# Substitutions in a minibinder against an AtuA-like protein

The target is an AtuA-like ferredoxin-fold domain-containing protein.

Target sequence: MNPPLIAIPLYRLAHSRSGDKGDISNLSLIAWDPECYEALAAQVTEARVAAWFAYRNPRRVTRYTLPTLHAMNFVLEGVLDGGVNDALNLDTHGKSLSFRLLDMTVEVSPALAGRLPDIPGDRPAAA

Starting binder: DVLQEIINFFVNIALYKGFNGKTEEELFSVLKKEFLTFIENNKELSELDKKHLRIESDAIIKMVIEQAKELKRKEEAQ

A model of the two together, with the target as the first chain:
């Protein structure tokens, strides 16, 4: 029997950290293990991230991957705004864009989901 | 700045995955290999930039590891 996939947020599969400079946000996504990386690499595409942050009107989203290290990085150009019209920045600047990224969902097997942490920022006991 | 973005990425990797079961020498070797592959495949870098980064790779990866160690120390001090 093939149980259905379930949607879980990225924070259950990975750590993310932002590095912001000018209007560019640099979002790392560091998977806990190889299985998490495979799910993220397959599903967290440049197109999905661009759509997820469309409200910031990015000029370009670029994904860089290091499969051997189970890591990827997204460069979001034009998403940070220091001007007087930054009401969306206020909502986002209360939390970095890495927190927003970690709220995206991916579909995984129940077996994988069952061994991942439920709480943001927690790391699996076996890394 | 593409270079700064690349450096930050490698610092995060070293911070969260780098020291698990590895000596610092082993970590340096792995990160340097992955860094060189990454820059060669990077479409934002000119061939001159790639040449300079190849020459500077040892220094860059040593700095990456030192920054990761500093960040880990700060987290543990809490």
């Amino acid at each position: 029997m093939n149980p259905p996939l379930i949607a879980i947020p990225l924070y259950r599969l990975a750590h993310s950290r932002s590095g912001d400079k000018g209007d560019i946000s640099n979002l790392s996504l560091i998977a806990w293990d190889p299985e998490c990386y495979e799910a993220l690499a397959a599903q967290v595409t440049e197109a999905r991230v661009a759509a997820w942050f469309a409200y910031r009107n990015p000029r370009r989203v670029t994904r860089y991957t290091l499969p051997t290290l189970h890591a990827m990085n997204f460069v979001l150009e034009g998403v940070l705004d220091g001007g007087v019209n930054d009401a969306l920045n206020l909502d986002t600047h209360g939390k970095s864009l890495s927190f927003r990224l970690l709220d995206m969902t991916v579909e995984v097997s129940p077996a994988l989901a069952g061994r991942l942490p439920d709480i943001p920022g927690d790391r699996p006991a076996a890394a | 700045d593409v270079l700064q973005e690349i450096i930050n990425f490698f610092v995060n990797i070293a911070l969260y995955k780098g020291f698990n079961g590895k000596t610092e020498e082993e970590l340096f070797s792995v990160l340097k290999k992955e860094f060189l592959t990454f820059i060669e495949n990077n479409k934002e870098l000119s061939e001159l930039d790639k040449k300079h980064l190849r020459i500077e790779s040892d220094a860059i990866i040593k700095m990456v590891i030192e920054q990761a160690k500093e960040l880990k120390r700060k987290e543990e001090a809490q």

Every structure and every effect on binding described here is predicted by computation, not measured.

1. Q: The starting binder is the first template, meaning the best design so far. What happens when its Glu34 is changed to Leu?

A: The design scores far below the template. Glu34, on the binder's second helix, hydrogen-bonds to target Thr68 and rests against Leu69 in the same loop. With leucine, no reliable binding arrangement is predicted. Its side chain cannot form that hydrogen bond, which may explain the drop.

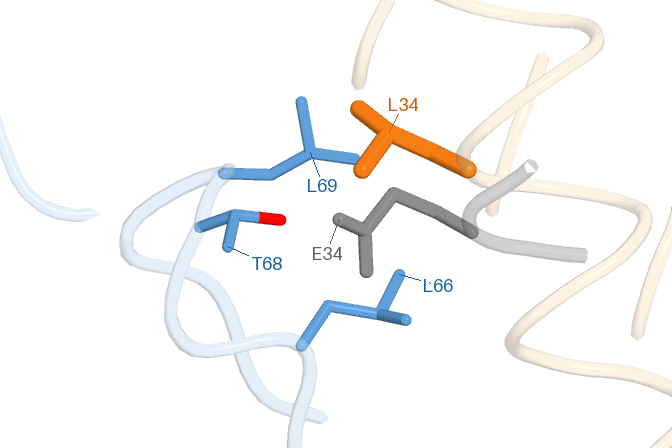
Glu34 to Leu, with the old side chain in gray, the new one in orange and target Leu66, Thr68 and Leu69 in blue. Throughout, dashed lines are the polar contacts of just the one model drawn; the text counts only contacts that most of the models share.

2. Q: How do Phe9 to Leu and Ile13 to Val, both on the binder's first helix, fare together?

A: They score below the template. Phe9 touches target Leu66, Ala71, Met72 and Asn73, and leucine loses Ala71. Valine keeps target Leu69 but gives up Ile30 and Ala71. Binder Tyr16 and Glu75 gain contacts with target Arg17, apparently too little to offset the thinner hydrophobic packing.

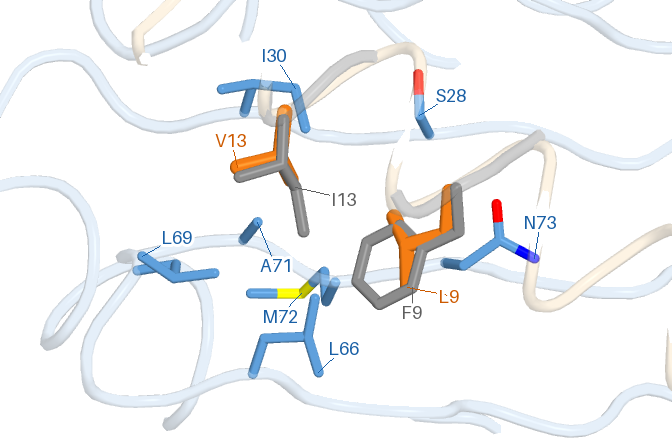
Phe9 to Leu and Ile13 to Val, with target Ile30, Leu66, Leu69 and Ala71.

3. Q: What comes of changing binder Phe10 to Met and Leu71 to Glu?

A: This pair scores far below the template, and the binder's placement becomes uncertain. Phe10 lies against target Leu66, while Leu71, on the third helix, has no stable target contact. Losing the aromatic ring or disturbing the binder's own fold could each be responsible.

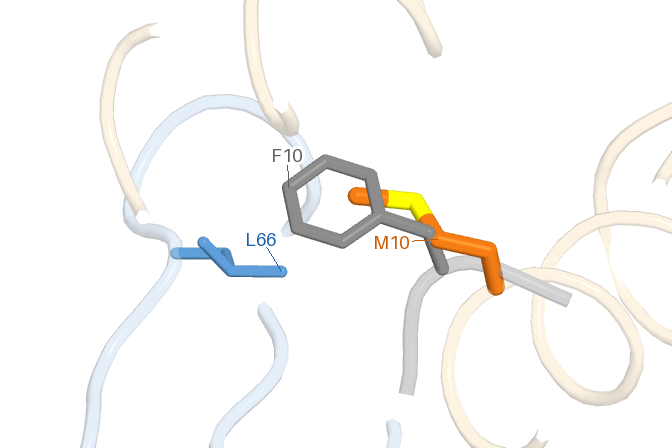
Phe10 to Met beside target Leu66.

4. Q: What is the effect of Leu31 to Gly in the binder's second helix?

A: The score falls far below the template's, with no dependable model of the complex. Leu31 meets target Leu69 in the template. Glycine has no side chain to offer and tends to destabilize helices, so both packing and shape may suffer.

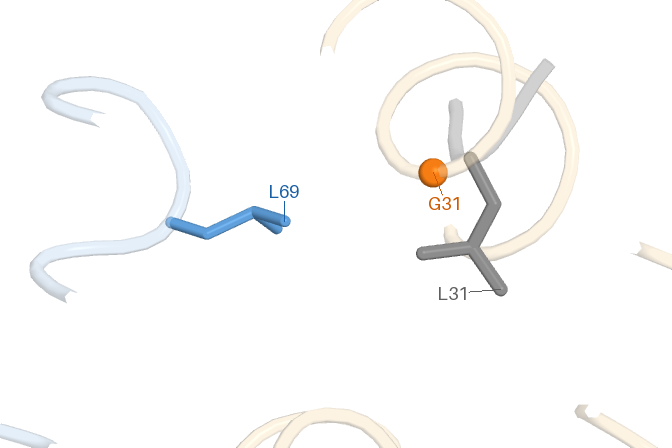
Leu31 to Gly beside target Leu69.

5. Q: How does the binder respond to Tyr16 to Ser with Val30 to Trp?

A: It scores far below the template. Tyr16 leans on and hydrogen-bonds to target His15, and Val30 touches target Leu69, but the variant cannot be placed with confidence. Serine may be too short or tryptophan too bulky; this design does not separate the two.

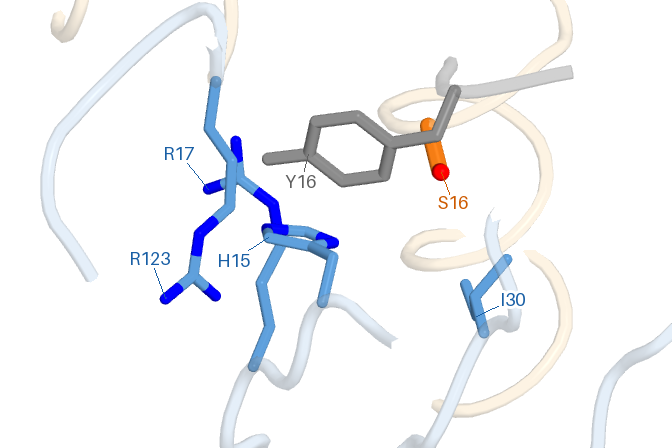
Tyr16 to Ser near target His15, Arg17 and Ile30.

6. Q: Where do binder Glu5 to Ser and Ile13 to Val leave the design?

A: It scores above the template, and both substitutions carry forward. Glu5 only grazes target Asn26, whereas the shorter serine hydrogen-bonds to it. Val13 again keeps only target Leu69, while binder Leu15 and Tyr16 now meet target Arg17 and binder Glu75 forms a salt bridge with it. These additions may explain the gain. Valine also appears in design 2, so the accompanying substitution seems to matter, and valine's own effect is unknown.

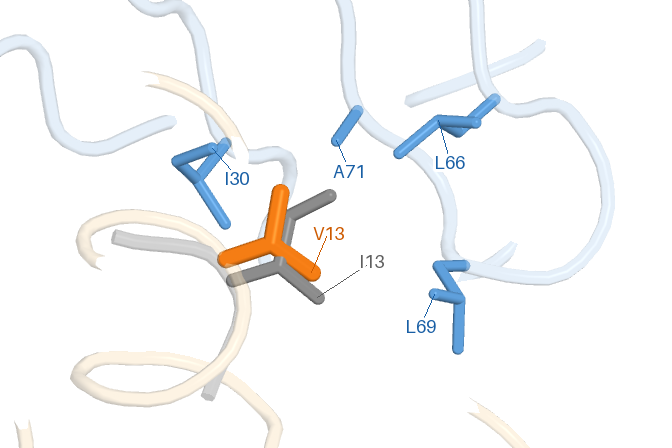
Ile13 to Val among target Ile30, Leu66, Leu69 and Ala71.

7. Q: On this new template, what does Tyr16 to Thr do?

A: Threonine scores below tyrosine. The ring spans target His15, Arg17 and Ile30, while threonine reaches only His15 and Ile30. Binder Lys17 also loses a hydrogen bond to the backbone of target Trp32. A large side chain seems better able to cover this patch of strands.

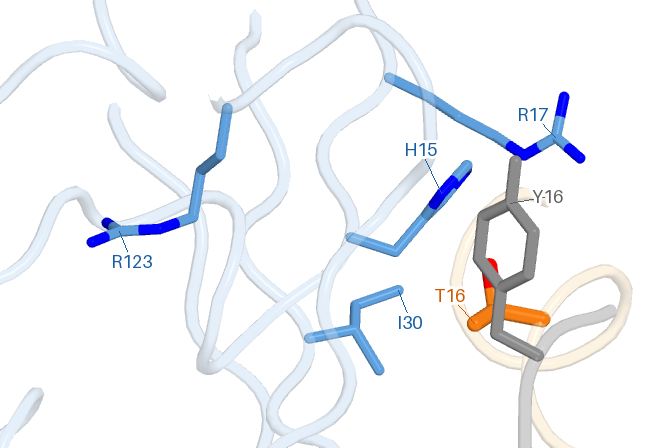
Tyr16 to Thr near target His15, Arg17 and Ile30.

8. Q: What follows from binder Ser5 to Glu combined with Glu34 to Leu?

A: The combination scores far below the template and yields no trustworthy bound structure. It replaces the side chains that hydrogen-bond to target Asn26 and Thr68. Given design 1, Leu34 could account for the drop, leaving the cost of Glu5 unclear.

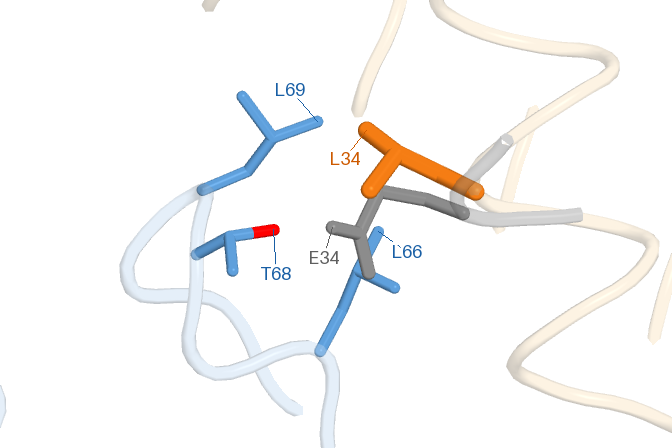
Glu34 to Leu beside target Leu66, Thr68 and Leu69.

9. Q: How does Gln4 to Asn, early in the binder's first helix, compare?

A: It scores above the template and becomes the new one. Gln4 has no lasting target contact, and Asn4, one methylene shorter, just brushes target Lys21. Elsewhere, binder Leu71 comes against target Arg17. Such small contact changes do not clearly explain the improvement.

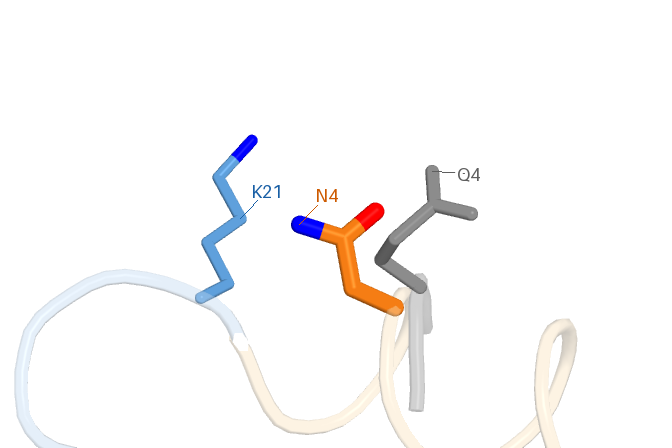
Gln4 to Asn near target Lys21.

10. Q: What happens with binder Ser5 to Val and Asn8 to Asp?

A: The design scores above the template, so both substitutions are kept. Val5 packs against target Asn26 where serine offers a hydrogen bond. Position 8 trades its contact with target Gly19 for a hydrogen bond to Asn26, whose amide can donate to aspartate. Giving Asn26 both a nonpolar neighbor and a polar partner may be the advantage, though neither substitution is tested alone.

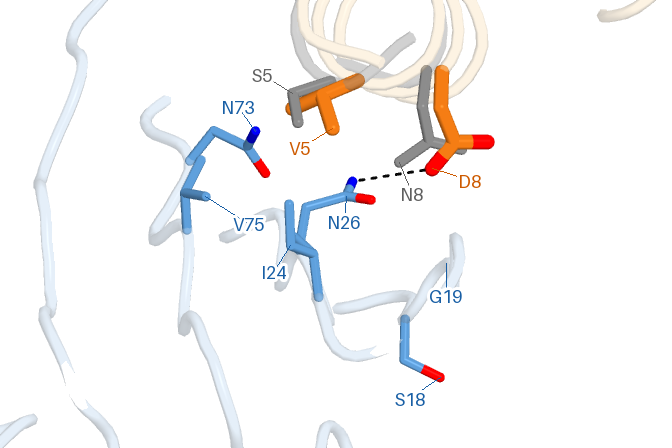
Ser5 to Val and Asn8 to Asp, with target Gly19, Ile24, Asn26 and Asn73.

11. Q: What is the result of Asn12 to Tyr in the binder's first helix?

A: The result is a score far below the template's. Asn12 hydrogen-bonds to target Arg17 and Ser28. Tyrosine lies against target Arg17 and Ser18 but makes neither bond, and binder Asp8 loses its bond to target Asn26. The ring is probably a poor fit for a site that suits a compact amide.

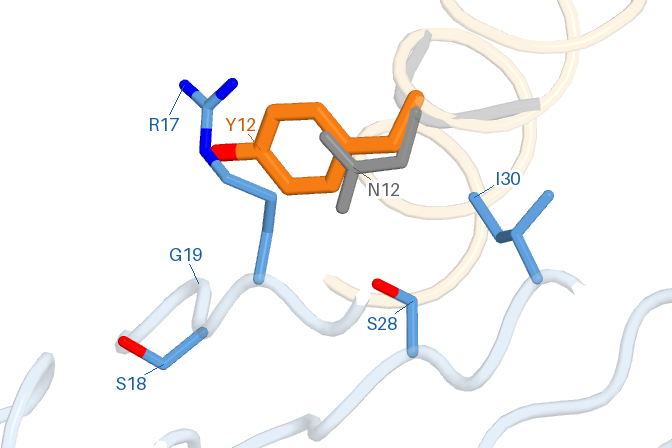
Asn12 to Tyr among target Arg17, Ser18 and Ser28.

12. Q: How does a binder carrying Phe9 to His and Glu34 to Ser fare?

A: It scores far below the template, with no convincing position on the target. Histidine brings polarity to the largely hydrophobic patch around target Leu66, Ala71 and Met72, and serine may fall short of target Thr68. Either could contribute.

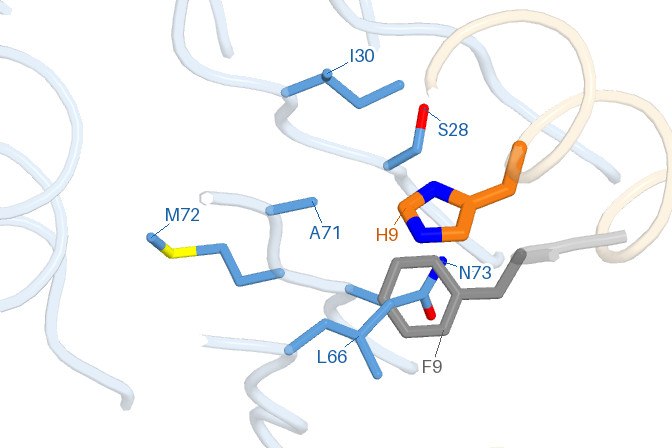
Phe9 to His, with target Leu66, Ala71, Met72 and Asn73.

13. Q: What do binder Tyr16 to Ala and Glu34 to Leu do together?

A: Together they score far below the template, and the predicted complex is unreliable. Alanine lacks the ring that covers target His15, Arg17 and Ile30, and leucine cannot hydrogen-bond to target Thr68. Designs 1 and 7 suggest a cost at both positions.

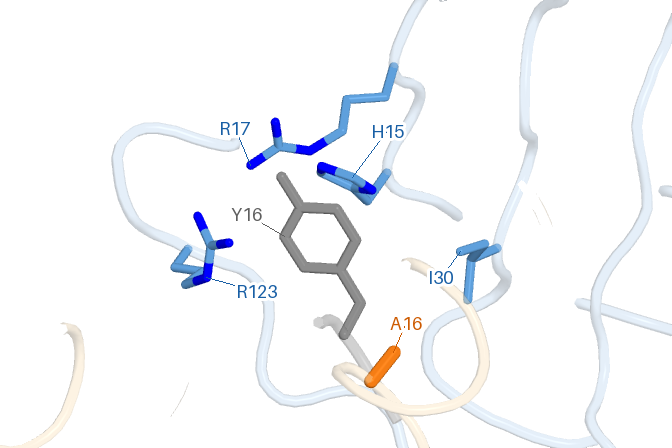
Tyr16 to Ala near target His15, Arg17 and Ile30.

14. Q: What about binder Val13 to Tyr with Leu31 to Lys?

A: This design scores far below the template and has no well-defined binding mode. In the template, Val13 sits against target Leu69, which Leu31 only skims. Tyrosine may crowd that spot, while lysine puts a charge near a hydrophobic surface. Their effects cannot be told apart.

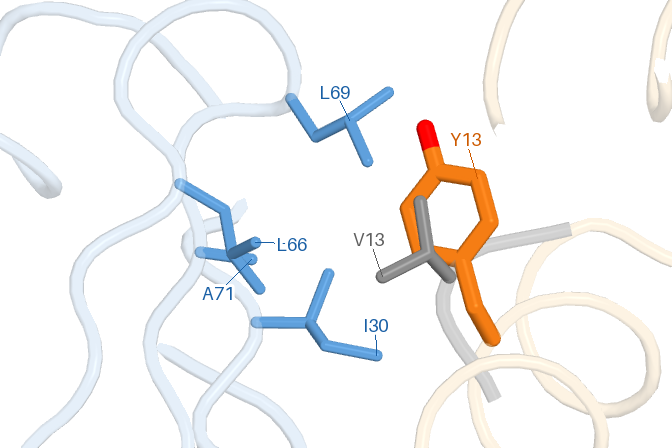
Val13 to Tyr among target Ile30, Leu66, Leu69 and Ala71.

15. Q: How do binder Phe9 to Ile and Leu71 to Ser affect the score?

A: They bring it far below the template's. Ile9 retains target Leu66 and Asn73 but loses Ala71 and Met72, and Ser71 gives up a faint contact with target Arg17. Despite added packing elsewhere, hydrogen bonds from binder Asn12 to target Arg17 and from binder Lys17 to target Trp32 disappear. As in design 2, a smaller aliphatic side chain may be a poor stand-in for the ring.

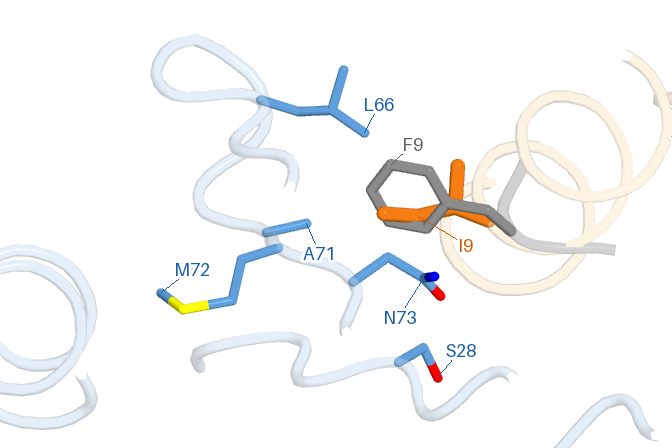
Phe9 to Ile, with target Leu66, Ala71, Met72 and Asn73.

16. Q: What results from binder Asn12 to Asp and Leu15 to Gln?

A: The pair scores far below the template. Asp12 keeps the hydrogen bond to target Ser28, adds one to His15 and now meets Arg17 through a salt bridge. Gln15, like leucine, hardly reaches target Arg17. The new contacts look favorable and do not explain the drop. Losses nearby may matter: binder Asp8 no longer bonds to target Asn26, and binder Tyr16 leaves target Ile30.

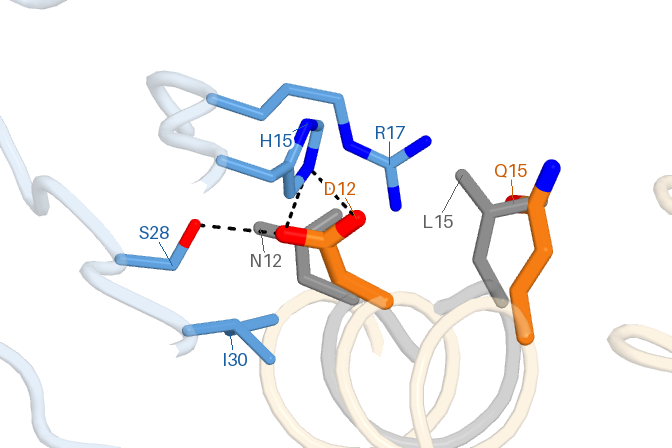
Asn12 to Asp and Leu15 to Gln, with target His15, Arg17, Ser28 and Ile30.

17. Q: What does Glu34 to Leu do alone on the current template?

A: It scores far below the template. Here the complex can be modelled: Leu34 still touches target Leu69, but the hydrogen bond to target Thr68 is gone, and binder Phe38 parts from target Leu66. Hydrophobic contact alone appears insufficient at this loop.

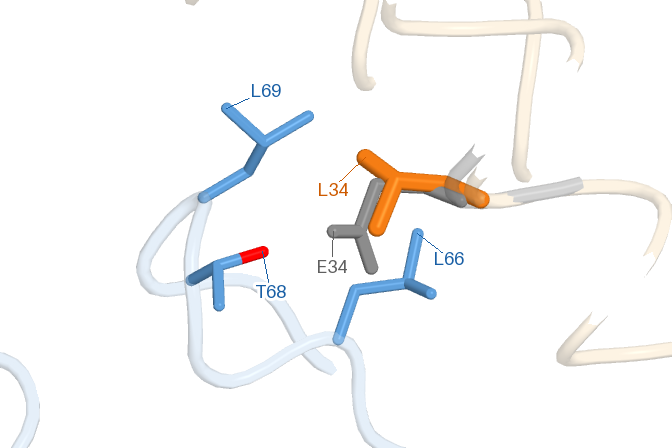
Glu34 to Leu next to target Leu66, Thr68 and Leu69.

18. Q: How does the binder fare with Phe9 to Glu and Tyr16 to Gln?

A: Its score lies far below the template's. Glu9 hydrogen-bonds to target Ser28 and Asn73 but loses Ala71 and Met72. Gln16 bonds to target His15 but loses Arg17. Binder Val5 shifts off target Asn26, and the bonds from binder Asp8 to target Asn26 and binder Asn12 to target Arg17 vanish. The new bonds probably fail to repay the loss of aromatic packing and the cost of burying a charge.

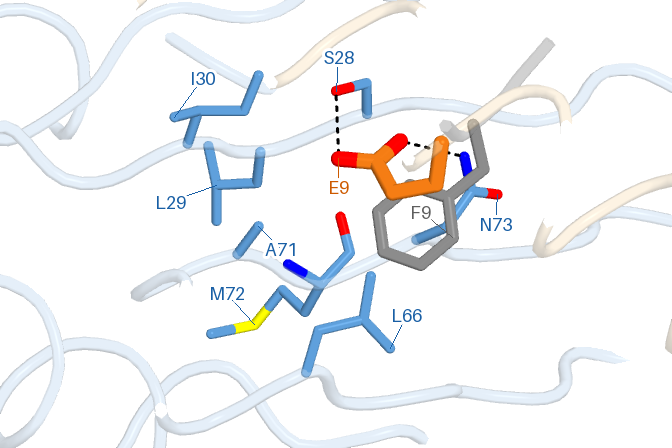
Phe9 to Glu, with target Ser28, Leu66, Ala71, Met72 and Asn73.

The best overall is design 10, which scores far above the starting binder and has a confidently predicted interface. Relative to the start, it carries Gln4 to Asn, Glu5 to Val, Asn8 to Asp and Ile13 to Val.

Final binder: DVLNVIIDFFVNVALYKGFNGKTEEELFSVLKKEFLTFIENNKELSELDKKHLRIESDAIIKMVIEQAKELKRKEEAQ

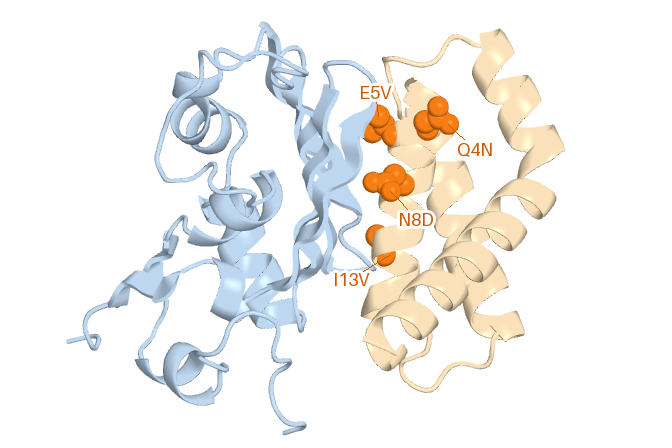
The whole final complex, with the target in pale blue, the binder in pale orange and the side chains that differ from the start as orange spheres.

The predictions favor a binder whose first helix lays aromatic side chains across the target's strands: Phe9 on target Leu66, Ala71, Met72 and Asn73, and Tyr16 on target His15, Arg17 and Ile30. Binder Phe10, and Phe38 from the second helix, also meet target Leu66. Compact residues suit the positions around them, with Asn4 by target Lys21, Val5 and Asp8 sharing target Asn26, and Val13 on target Leu69.

The favored polar anchors are Asn12, a small neutral amide bonding to target Arg17 and Ser28, and Glu34, a long acceptor reaching target Thr68. Binder Lys17 adds bonds to the backbone of target Ala31 and Trp32.

Single substitutions argue against leucine at binder position 34, glycine at 31, tyrosine at 12 and threonine at 16. Paired substitutions suggest, less directly, avoiding smaller or polar residues at 9, a charge at 12 and bulk at 13. In these predictions, an added hydrogen bond or salt bridge is no assurance of a gain when neighboring contacts are lost.